# A minibinder against a potassium transporter

Target, a potassium transporter: MFSTRRPAPAERPKERRHTNPDAVAVIGLGRFGSALALELMRNGAEVLGIDDSENTVQELNGQLTTVARADATREEALRQLGVDEFDKVVVGIGTDIQASILVASRLLKFDRPEIWAKAITEPHAEILDQLGVHHVIRPEHDMGVRSAHLIRGRVLDFAQIDEGFAMVRCAVPEQVQQRPLDTLGLHTRYGVSIVAVRRPGEGWVPTELSTVLYEDDQVLVTGPTDKAEAFSNLS

Starting binder: MTLIIPVPNFDTLMSPDSPFRRFLSRRQLRQLRRLLRRDGRRRRDRFEIDGRVFRFERDDDGRVVRIIIELR

Backbone model:
Amino acid sequence: MFSTRRPAPAERPKERRHTNPDAVAVIGLGRFGSALALELMRNGAEVLGIDDSENTVQELNGQLTTVARADATREEALRQLGVDEFDKVVVGIGTDIQASILVASRLLKFDRPEIWAKAITEPHAEILDQLGVHHVIRPEHDMGVRSAHLIRGRVLDFAQIDEGFAMVRCAVPEQVQQRPLDTLGLHTRYGVSIVAVRRPGEGWVPTELSTVLYEDDQVLVTGPTDKAEAFSNLS
Amino acid sequence: MTLIIPVPNFDTLMSPDSPFRRFLSRRQLRQLRRLLRRDGRRRRDRFEIDGRVFRFERDDDGRVVRIIIELR
Repeated sequence: MFSTRRPAPAERPKERRHTNPDAVAVIGLGRFGSALALELMRNGAEVLGIDDSENTVQELNGQLTTVARADATREEALRQLGVDEFDKVVVGIGTDIQASILVASRLLKFDRPEIWAKAITEPHAEILDQLGVHHVIRPEHDMGVRSAHLIRGRVLDFAQIDEGFAMVRCAVPEQVQQRPLDTLGLHTRYGVSIVAVRRPGEGWVPTELSTVLYEDDQVLVTGPTDKAEAFSNLS
Repeated sequence: MTLIIPVPNFDTLMSPDSPFRRFLSRRQLRQLRRLLRRDGRRRRDRFEIDGRVFRFERDDDGRVVRIIIELR
């Protein structure tokens, strides 16, 4: 049973009559930052893109809600651009670790923004964590890990939920076919749960205790990463 | 340092609940709106209002499509 803790009776949240909750500032518009900014736009967010390169700013001009050419390592520039009034800020600086750390340090002096920052190396990620950055992202590392799981295993898709816990899409192992799920001892024998099934030519549906799996189905399986992968590799 | 605002986004970005609203004084906002509305016979592309420089960028038809705010 999950523990539920009543929220502390804090002061009521300040009414936010003048701030768009879907407004995001993206600092560093290289490959990661520009792709992230454009996807946010596609999903209906208002985006301020910030880069110190005139060419980069001009490439995105007209594609984002607004763009600025600025040196984001300067606190005054961030304040003049109103970055301190955003609820969400992303540091997408790709190769300049010094600039990334400086920008993150400036942003952490602001009370309001929740900060995501791209880390290039493990020491970079450690420094960002030590500074107090709210979300440290390692996109090349994470995609490399994900791709290795796809290349080596029989998984059809892989998502790490937390450190050590994953969801995998895979074919149905022969050992779990043609019997209701609740007869299989999935937790005891394999350490996993099967949470959804896709029949050939159909959409995904949640499983039930009486669900029976067949050879041509696909499944979504959750559990500790090593156990979910071991399950997917059963023949 | 420059901020570039597409004209279709201008009113949204200058709404009271936008983080971008603080870039313009009420006078600057009023004068920019007037200049955008009256942009016909006089083709001025660079303005200074209360010490801040603004520029208009136009398409091939001469319509203002972007507002550039020079920040210091």

All structures and effects on binding described here are computed predictions, not measurements.

## The first strand and the helical contacts

The short version for I4V, R22H and I69A: likely no change in binding, so the starting design remains the reference. V4 keeps isoleucine's backbone hydrogen bonds to target T66 and V67, and position 69 has no lasting contact in either form. H22 gives up the salt bridges to target D84 and E85, but binder R21 now pairs with E85, which may compensate.

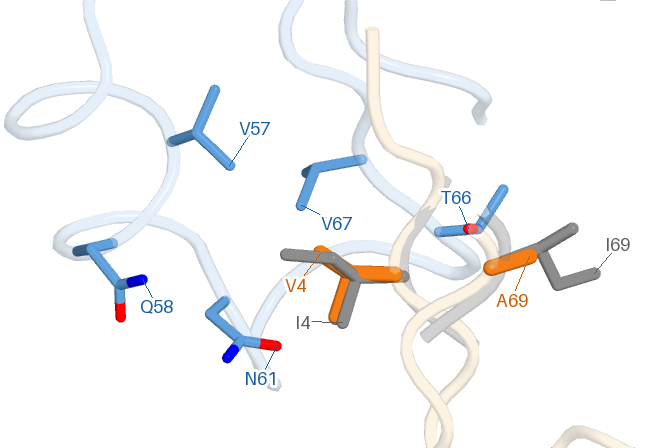
I4V and I69A with target V57, Q58, N61, T66 and V67, old side chains in gray, new ones in orange and target residues in blue. Dashes in these pictures mark polar contacts in a single prediction; a bond that most other predictions lack is treated as absent in the text.

The variant carrying P6S, D17E and R22Q is predicted to associate less readily than the reference. Previously, P6 grazes target L64 to T66, D17 rests on target H18 and T19, and R22 pairs with target D84 and E85. The variant yields no reliable complex, so the responsible substitution cannot be identified.

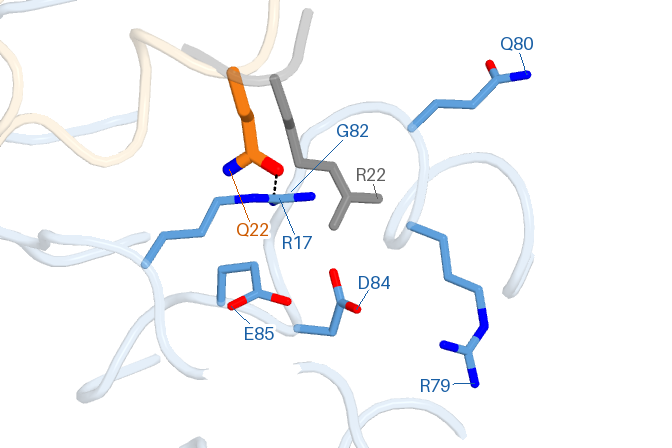
R22Q with target R79, Q80, G82, D84 and E85.

With N9I and D17F, predicted recognition of the target is poorer. Both substitutions replace polar side chains with hydrophobic ones, and isoleucine cannot reproduce the hydrogen bond from N9 to the backbone of target T65. That loss may matter, although the binding mode is too uncertain to tell.

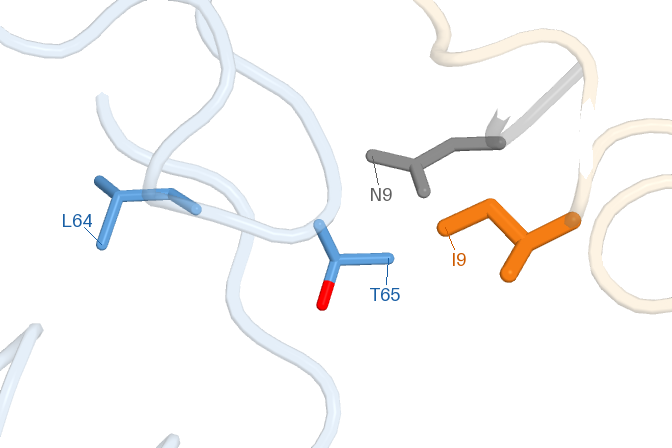
N9I with target L64 and T65.

For M1I, L3V and L13F, the verdict is likely better binding, and this variant becomes the reference. I1 occupies methionine's place against target A70, A77, Q80 and L81. V3 only skims the surface where leucine touched target T66, while position 13 moves its contact from target T65 to T66. Binder F20 also extends its reach to target E46, V47 and T65, suggesting that the substitutions together seat the hydrophobic face more snugly.

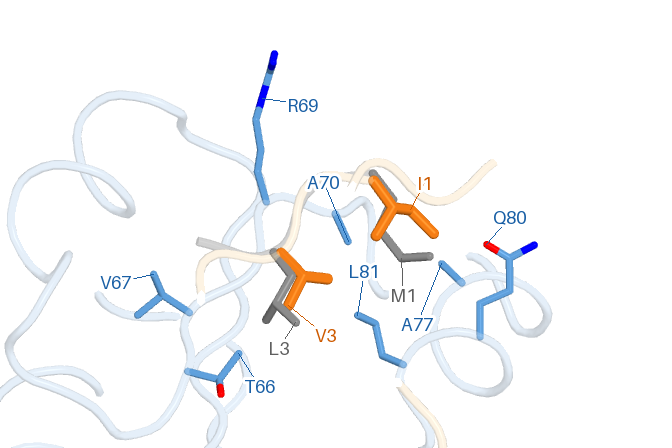
M1I and L3V with target T66, V67, A70, A77, Q80 and L81.

## The loop and the strand pairing

Adding S15R and R66N gives a variant expected to associate more readily, and both substitutions are carried forward. S15 has no persistent partner, whereas the long, positive R15 forms a salt bridge with target E46. N66 preserves arginine's hydrogen bond to target N61. Elsewhere, binder D17 gains a hydrogen bond to target N20 and binder R21 loses its pairing with target E85. The new charge pair is a plausible, though unisolated, source of the gain.

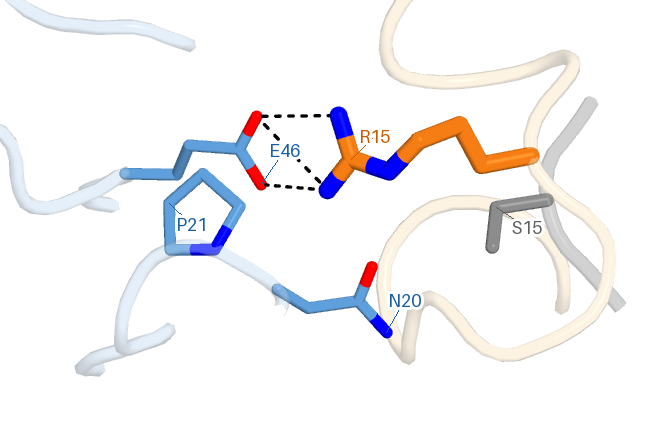
S15R with target N20, P21 and E46.

In the I4D, L71I and R72V variant, modelled recognition is poorer. D4 retains the backbone pairing with target V67 and adds a hydrogen bond to target N61, but placing a carboxylate against valine may carry a desolvation cost. I71 still touches target Q80, while V72 loses the backbone hydrogen bond to it. Binder P6 gains contact with target G62, and binder T12 leaves target E46.

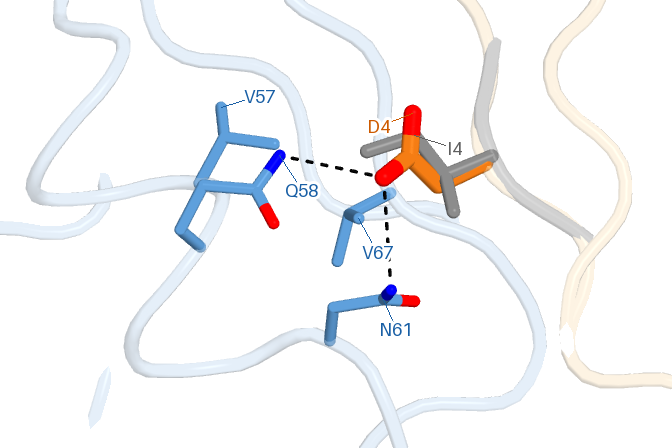
I4D with target V57, Q58, N61 and V67.

In brief, V3I, R22E and F23W likely weaken binding. I3 reaches target L81, but E22 loses arginine's salt bridge to target E85, as expected when a negative side chain faces an acidic patch. W23 merely brushes target L81 and G82, where phenylalanine lay against L48 and L81. Binder F20 also withdraws from target E46 and V47, so the indole may be too bulky here.

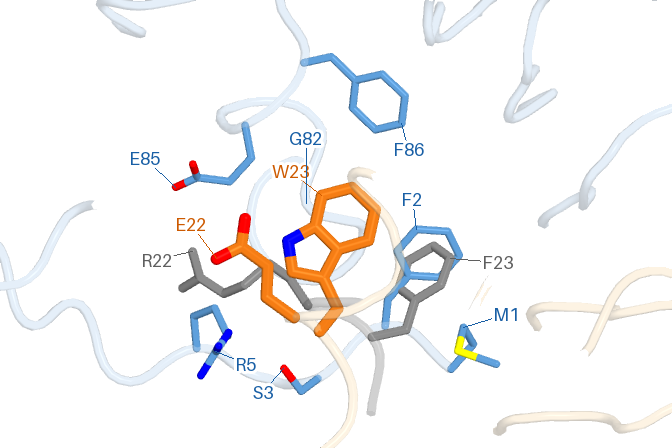
F23W and R22E with target G82, E85 and F86.

The T2W and I4M variant is predicted to engage the target less readily than the reference. W2 adds contacts with target E54, V57 and R69, and both positions keep their backbone pairing. However, M4 no longer packs against target V67, and binder I1 loses target Q80. Both departing residues are β-branched and favor strand geometry, which may be worth more than tryptophan's added surface.

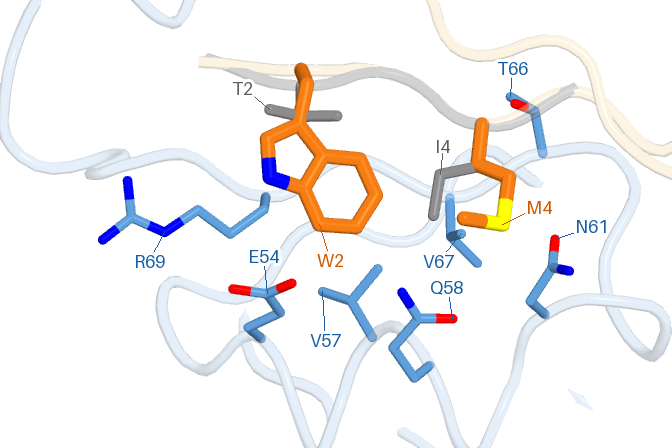
I4M and T2W with target E54, V57, N61, V67 and R69.

With I4Y, R15Y and F23I, predicted recognition improves, making this variant the reference. Y4 keeps isoleucine's contacts with target N61 and V67, extends over V57 and Q58, and hydrogen bonds to E54 and Q58. A ring tipped with a hydroxyl seems well suited to this partly polar surface. Y15 trades the salt bridge with target E46 for contact with target P21, and the smaller I23 still meets target L48 and L81. Binder T2 gains a hydrogen bond to target R69, while binder D17 and N66 lose theirs to target N20 and N61. The credit belongs to the combination.

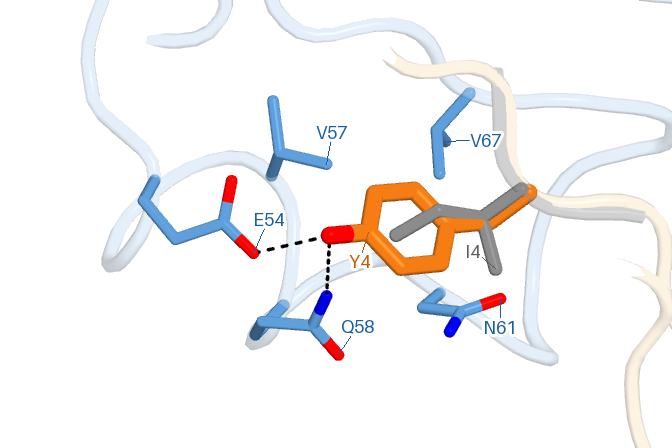
I4Y with target E54, V57, Q58, N61 and V67.

## The helices and the surrounding surface

The short version for N9S, Y15R and P19R: likely unchanged binding, and the reference stays. S9 keeps the hydrogen bond to the backbone of target T65 but loses that to L64. R15 exchanges target P21 for the salt bridge with E46. R19 preserves proline's packing and adds a hydrogen bond to target E85's backbone and a salt bridge to target D87. It also approaches target R112, whose like charge may offset these additions.

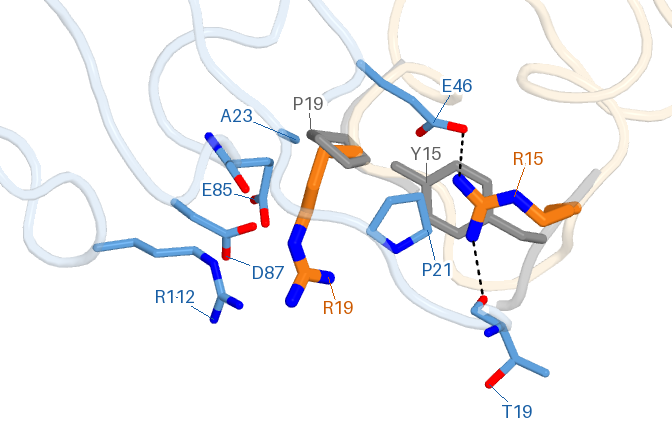
P19R and Y15R with target P21, A23, E46, E85, D87 and R112.

A variant with P8V, F20M and R22I is expected to associate less readily. Position 8 stays clear of the target. M20 covers most of phenylalanine's patch but loses target T66, and a flexible chain may fill the space less well than a ring. I22 still touches target G82, yet cannot replace arginine's salt bridges to target D84 and E85 or its hydrogen bond to the backbone of target R79.

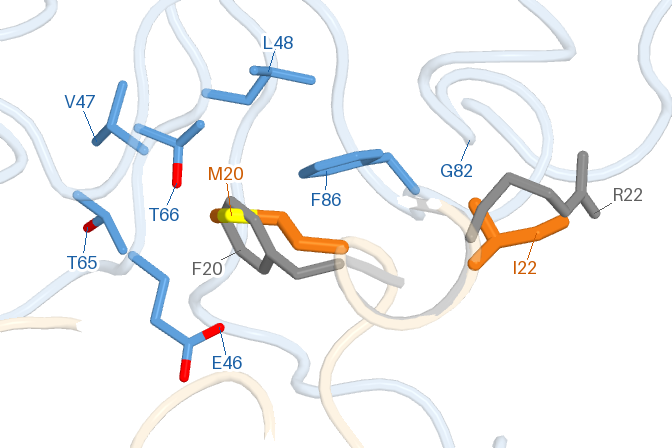
F20M and R22I with target E46, V47, L48, T66, G82 and F86.

In the Y4I, T12I and Y15R variant, modelled recognition is essentially intact, and the reference is retained. I4 loses the hydrogen bonds to target E54 and Q58 but keeps V67 and gains a backbone hydrogen bond to T66. I12 sits against target E46 and T65, as threonine does. R15 leaves target P21 to bond with N20 and E46. Neither tyrosine is therefore indispensable, although gains and losses may be cancelling.

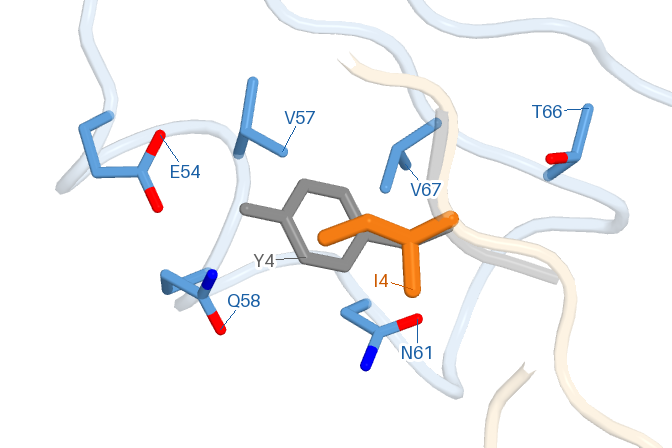
Y4I with target E54, V57, Q58, N61, T66 and V67.

For V3L, F20W and R72Y, the outlook is likely worse binding. L3 makes firmer contact with target T66 and A68, W20 keeps phenylalanine's partners and adds a hydrogen bond to target E46, and Y72 holds the backbone bond to target Q80 while removing a positive charge near target R74. These contacts do not explain the decline. Binder Y15 and R22 do lose target P21 and L81, respectively, so the larger side chains may disturb the fit.

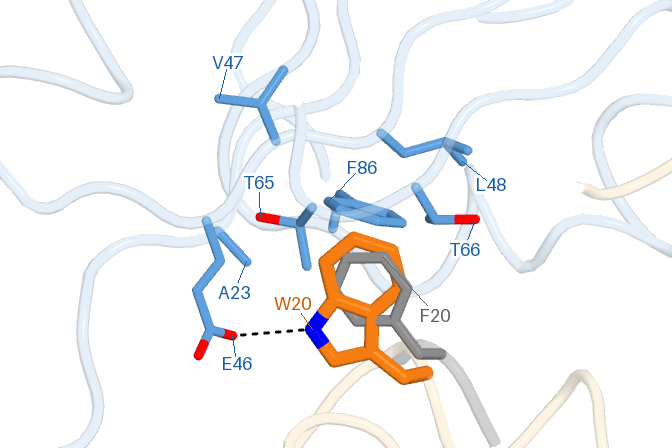
F20W with target E46, V47, L48, T65, T66 and F86.

The P8R, P19E and I23V variant is predicted to associate less readily than the reference. R8, like proline, finds no lasting partner. E19 loses contact with target E85 and brings negative charge close to target D87, while the shorter V23 keeps target L81 but no longer reaches L48. Repulsion and incomplete packing could both contribute, despite a new salt bridge from binder R21 to target E85.

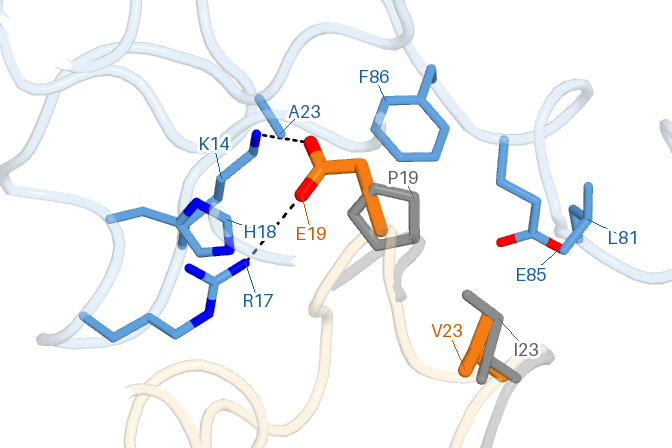
P19E and I23V with target A23, L81, E85 and F86.

With N9S and L29A, predicted recognition is about the same, and neither substitution is adopted. Position 29 lies in the binder's third helix, without a steady target contact. S9 again bonds to the backbone of target T65 while losing L64, suggesting that a small hydrogen-bond donor suffices here.

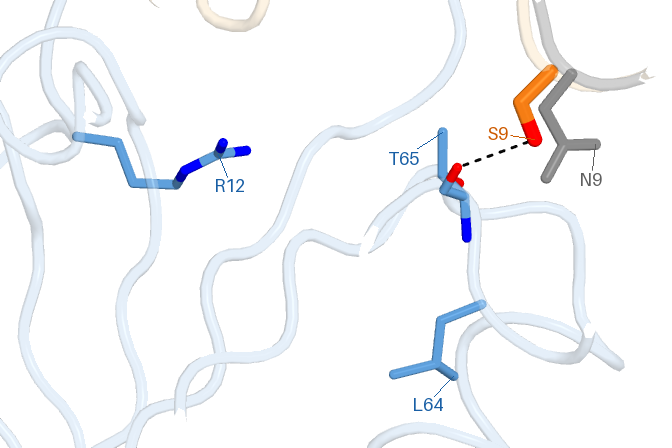
N9S with target L64 and T65.

## The register and flank of the first strand

In short, I1M, P6V and P16S likely make binding far worse. The binder shifts, and M1 retains only target A70 from isoleucine's pocket. V6 leaves proline's contact with target G62 and pairs with the backbone of target V67, the usual partner of position 4. Position 16 goes from grazing target N20 to grazing E46. Since methionine fills the pocket in the starting design, a proline substitution is a likelier cause: V6 supplies a backbone NH that proline lacks, which may let the strand slip out of register.

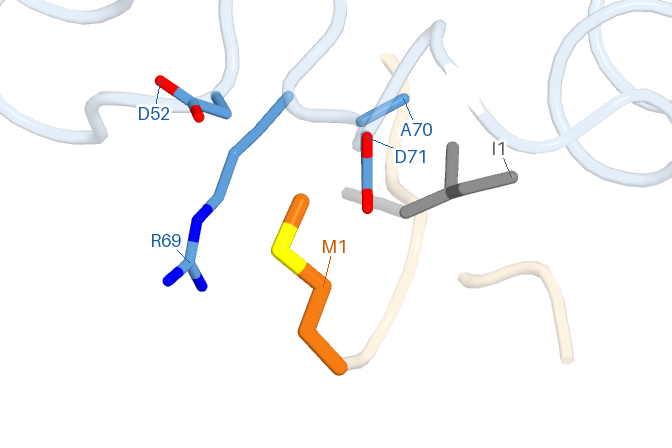
I1M with target D52, R69, A70 and D71, with the old binder laid onto the new pose.

The variant with Y4Q, E57D and N66Q is expected to bind less readily than the reference. Q4 hydrogen bonds to target Q58 and N61 but loses tyrosine's bond to E54 and its packing, including that on V57 and V67. D57 loses a marginal contact with target N61, while Q66 gains a hydrogen bond to it. Binder T2 also loses a hydrogen bond to target R69. Polar contacts alone seem a poor replacement for packing at position 4.

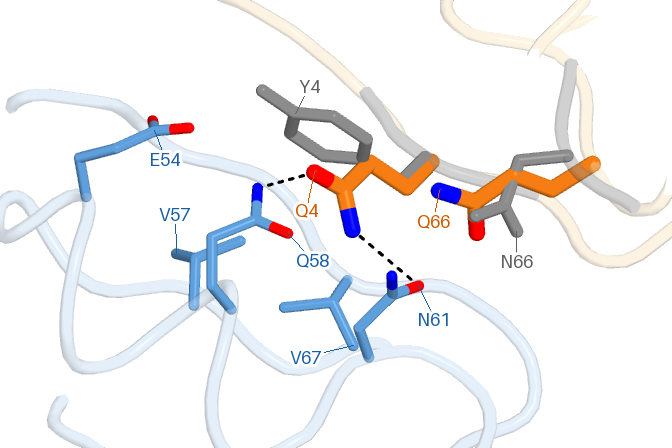
Y4Q and N66Q with target E54, V57, Q58, N61 and V67.

## The interface as a whole

The best design is the reference established by I4Y, R15Y and F23I. It differs from the start by M1I, L3V, I4Y, L13F, S15Y, F23I and R66N, and is predicted to bind far better, with a confidently modelled interface.

Final binder: ITVYIPVPNFDTFMYPDSPFRRILSRRQLRQLRRLLRRDGRRRRDRFEIDGRVFRFERDDDGRVVNIIIELR

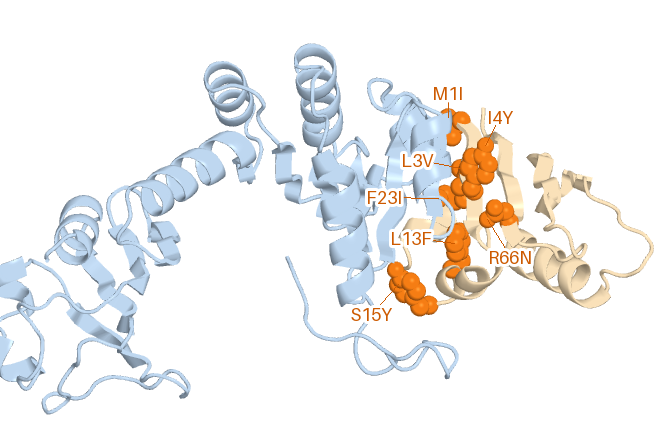
The final complex, with the target in pale blue, the binder in pale orange and side chains that differ from the start as orange spheres.

The predictions favor a binder whose first strand pairs with the target backbone, position 2 with R69 and position 4 with V67. Position 1 suits a hydrophobic residue such as isoleucine among target A70, A77, Q80 and L81. Position 4 suits tyrosine or a branched aliphatic residue that covers target V67, and proline at position 6 may protect the register.

Beyond the strand, the models favor asparagine or serine at position 9 for the target T65 backbone, and tyrosine or arginine at position 15 for target P21 or E46. The second helix does best with phenylalanine at position 20, spanning target E46 to L48, T65, T66 and F86, and isoleucine at position 23, against target L48 and L81. Arginine at position 22 complements target D84 and E85, although histidine is tolerated when binder R21 steps in.

Because the substitutions come in groups, the cautions are inferences. The predictions disfavor acidic residues at positions 19 and 22, tryptophan at 2, 20 and 23, and side chains at position 4 that are charged or give up packing on target V67. Added contacts appear to count for little if the strand pairing or the neighboring hydrophobic fit suffers.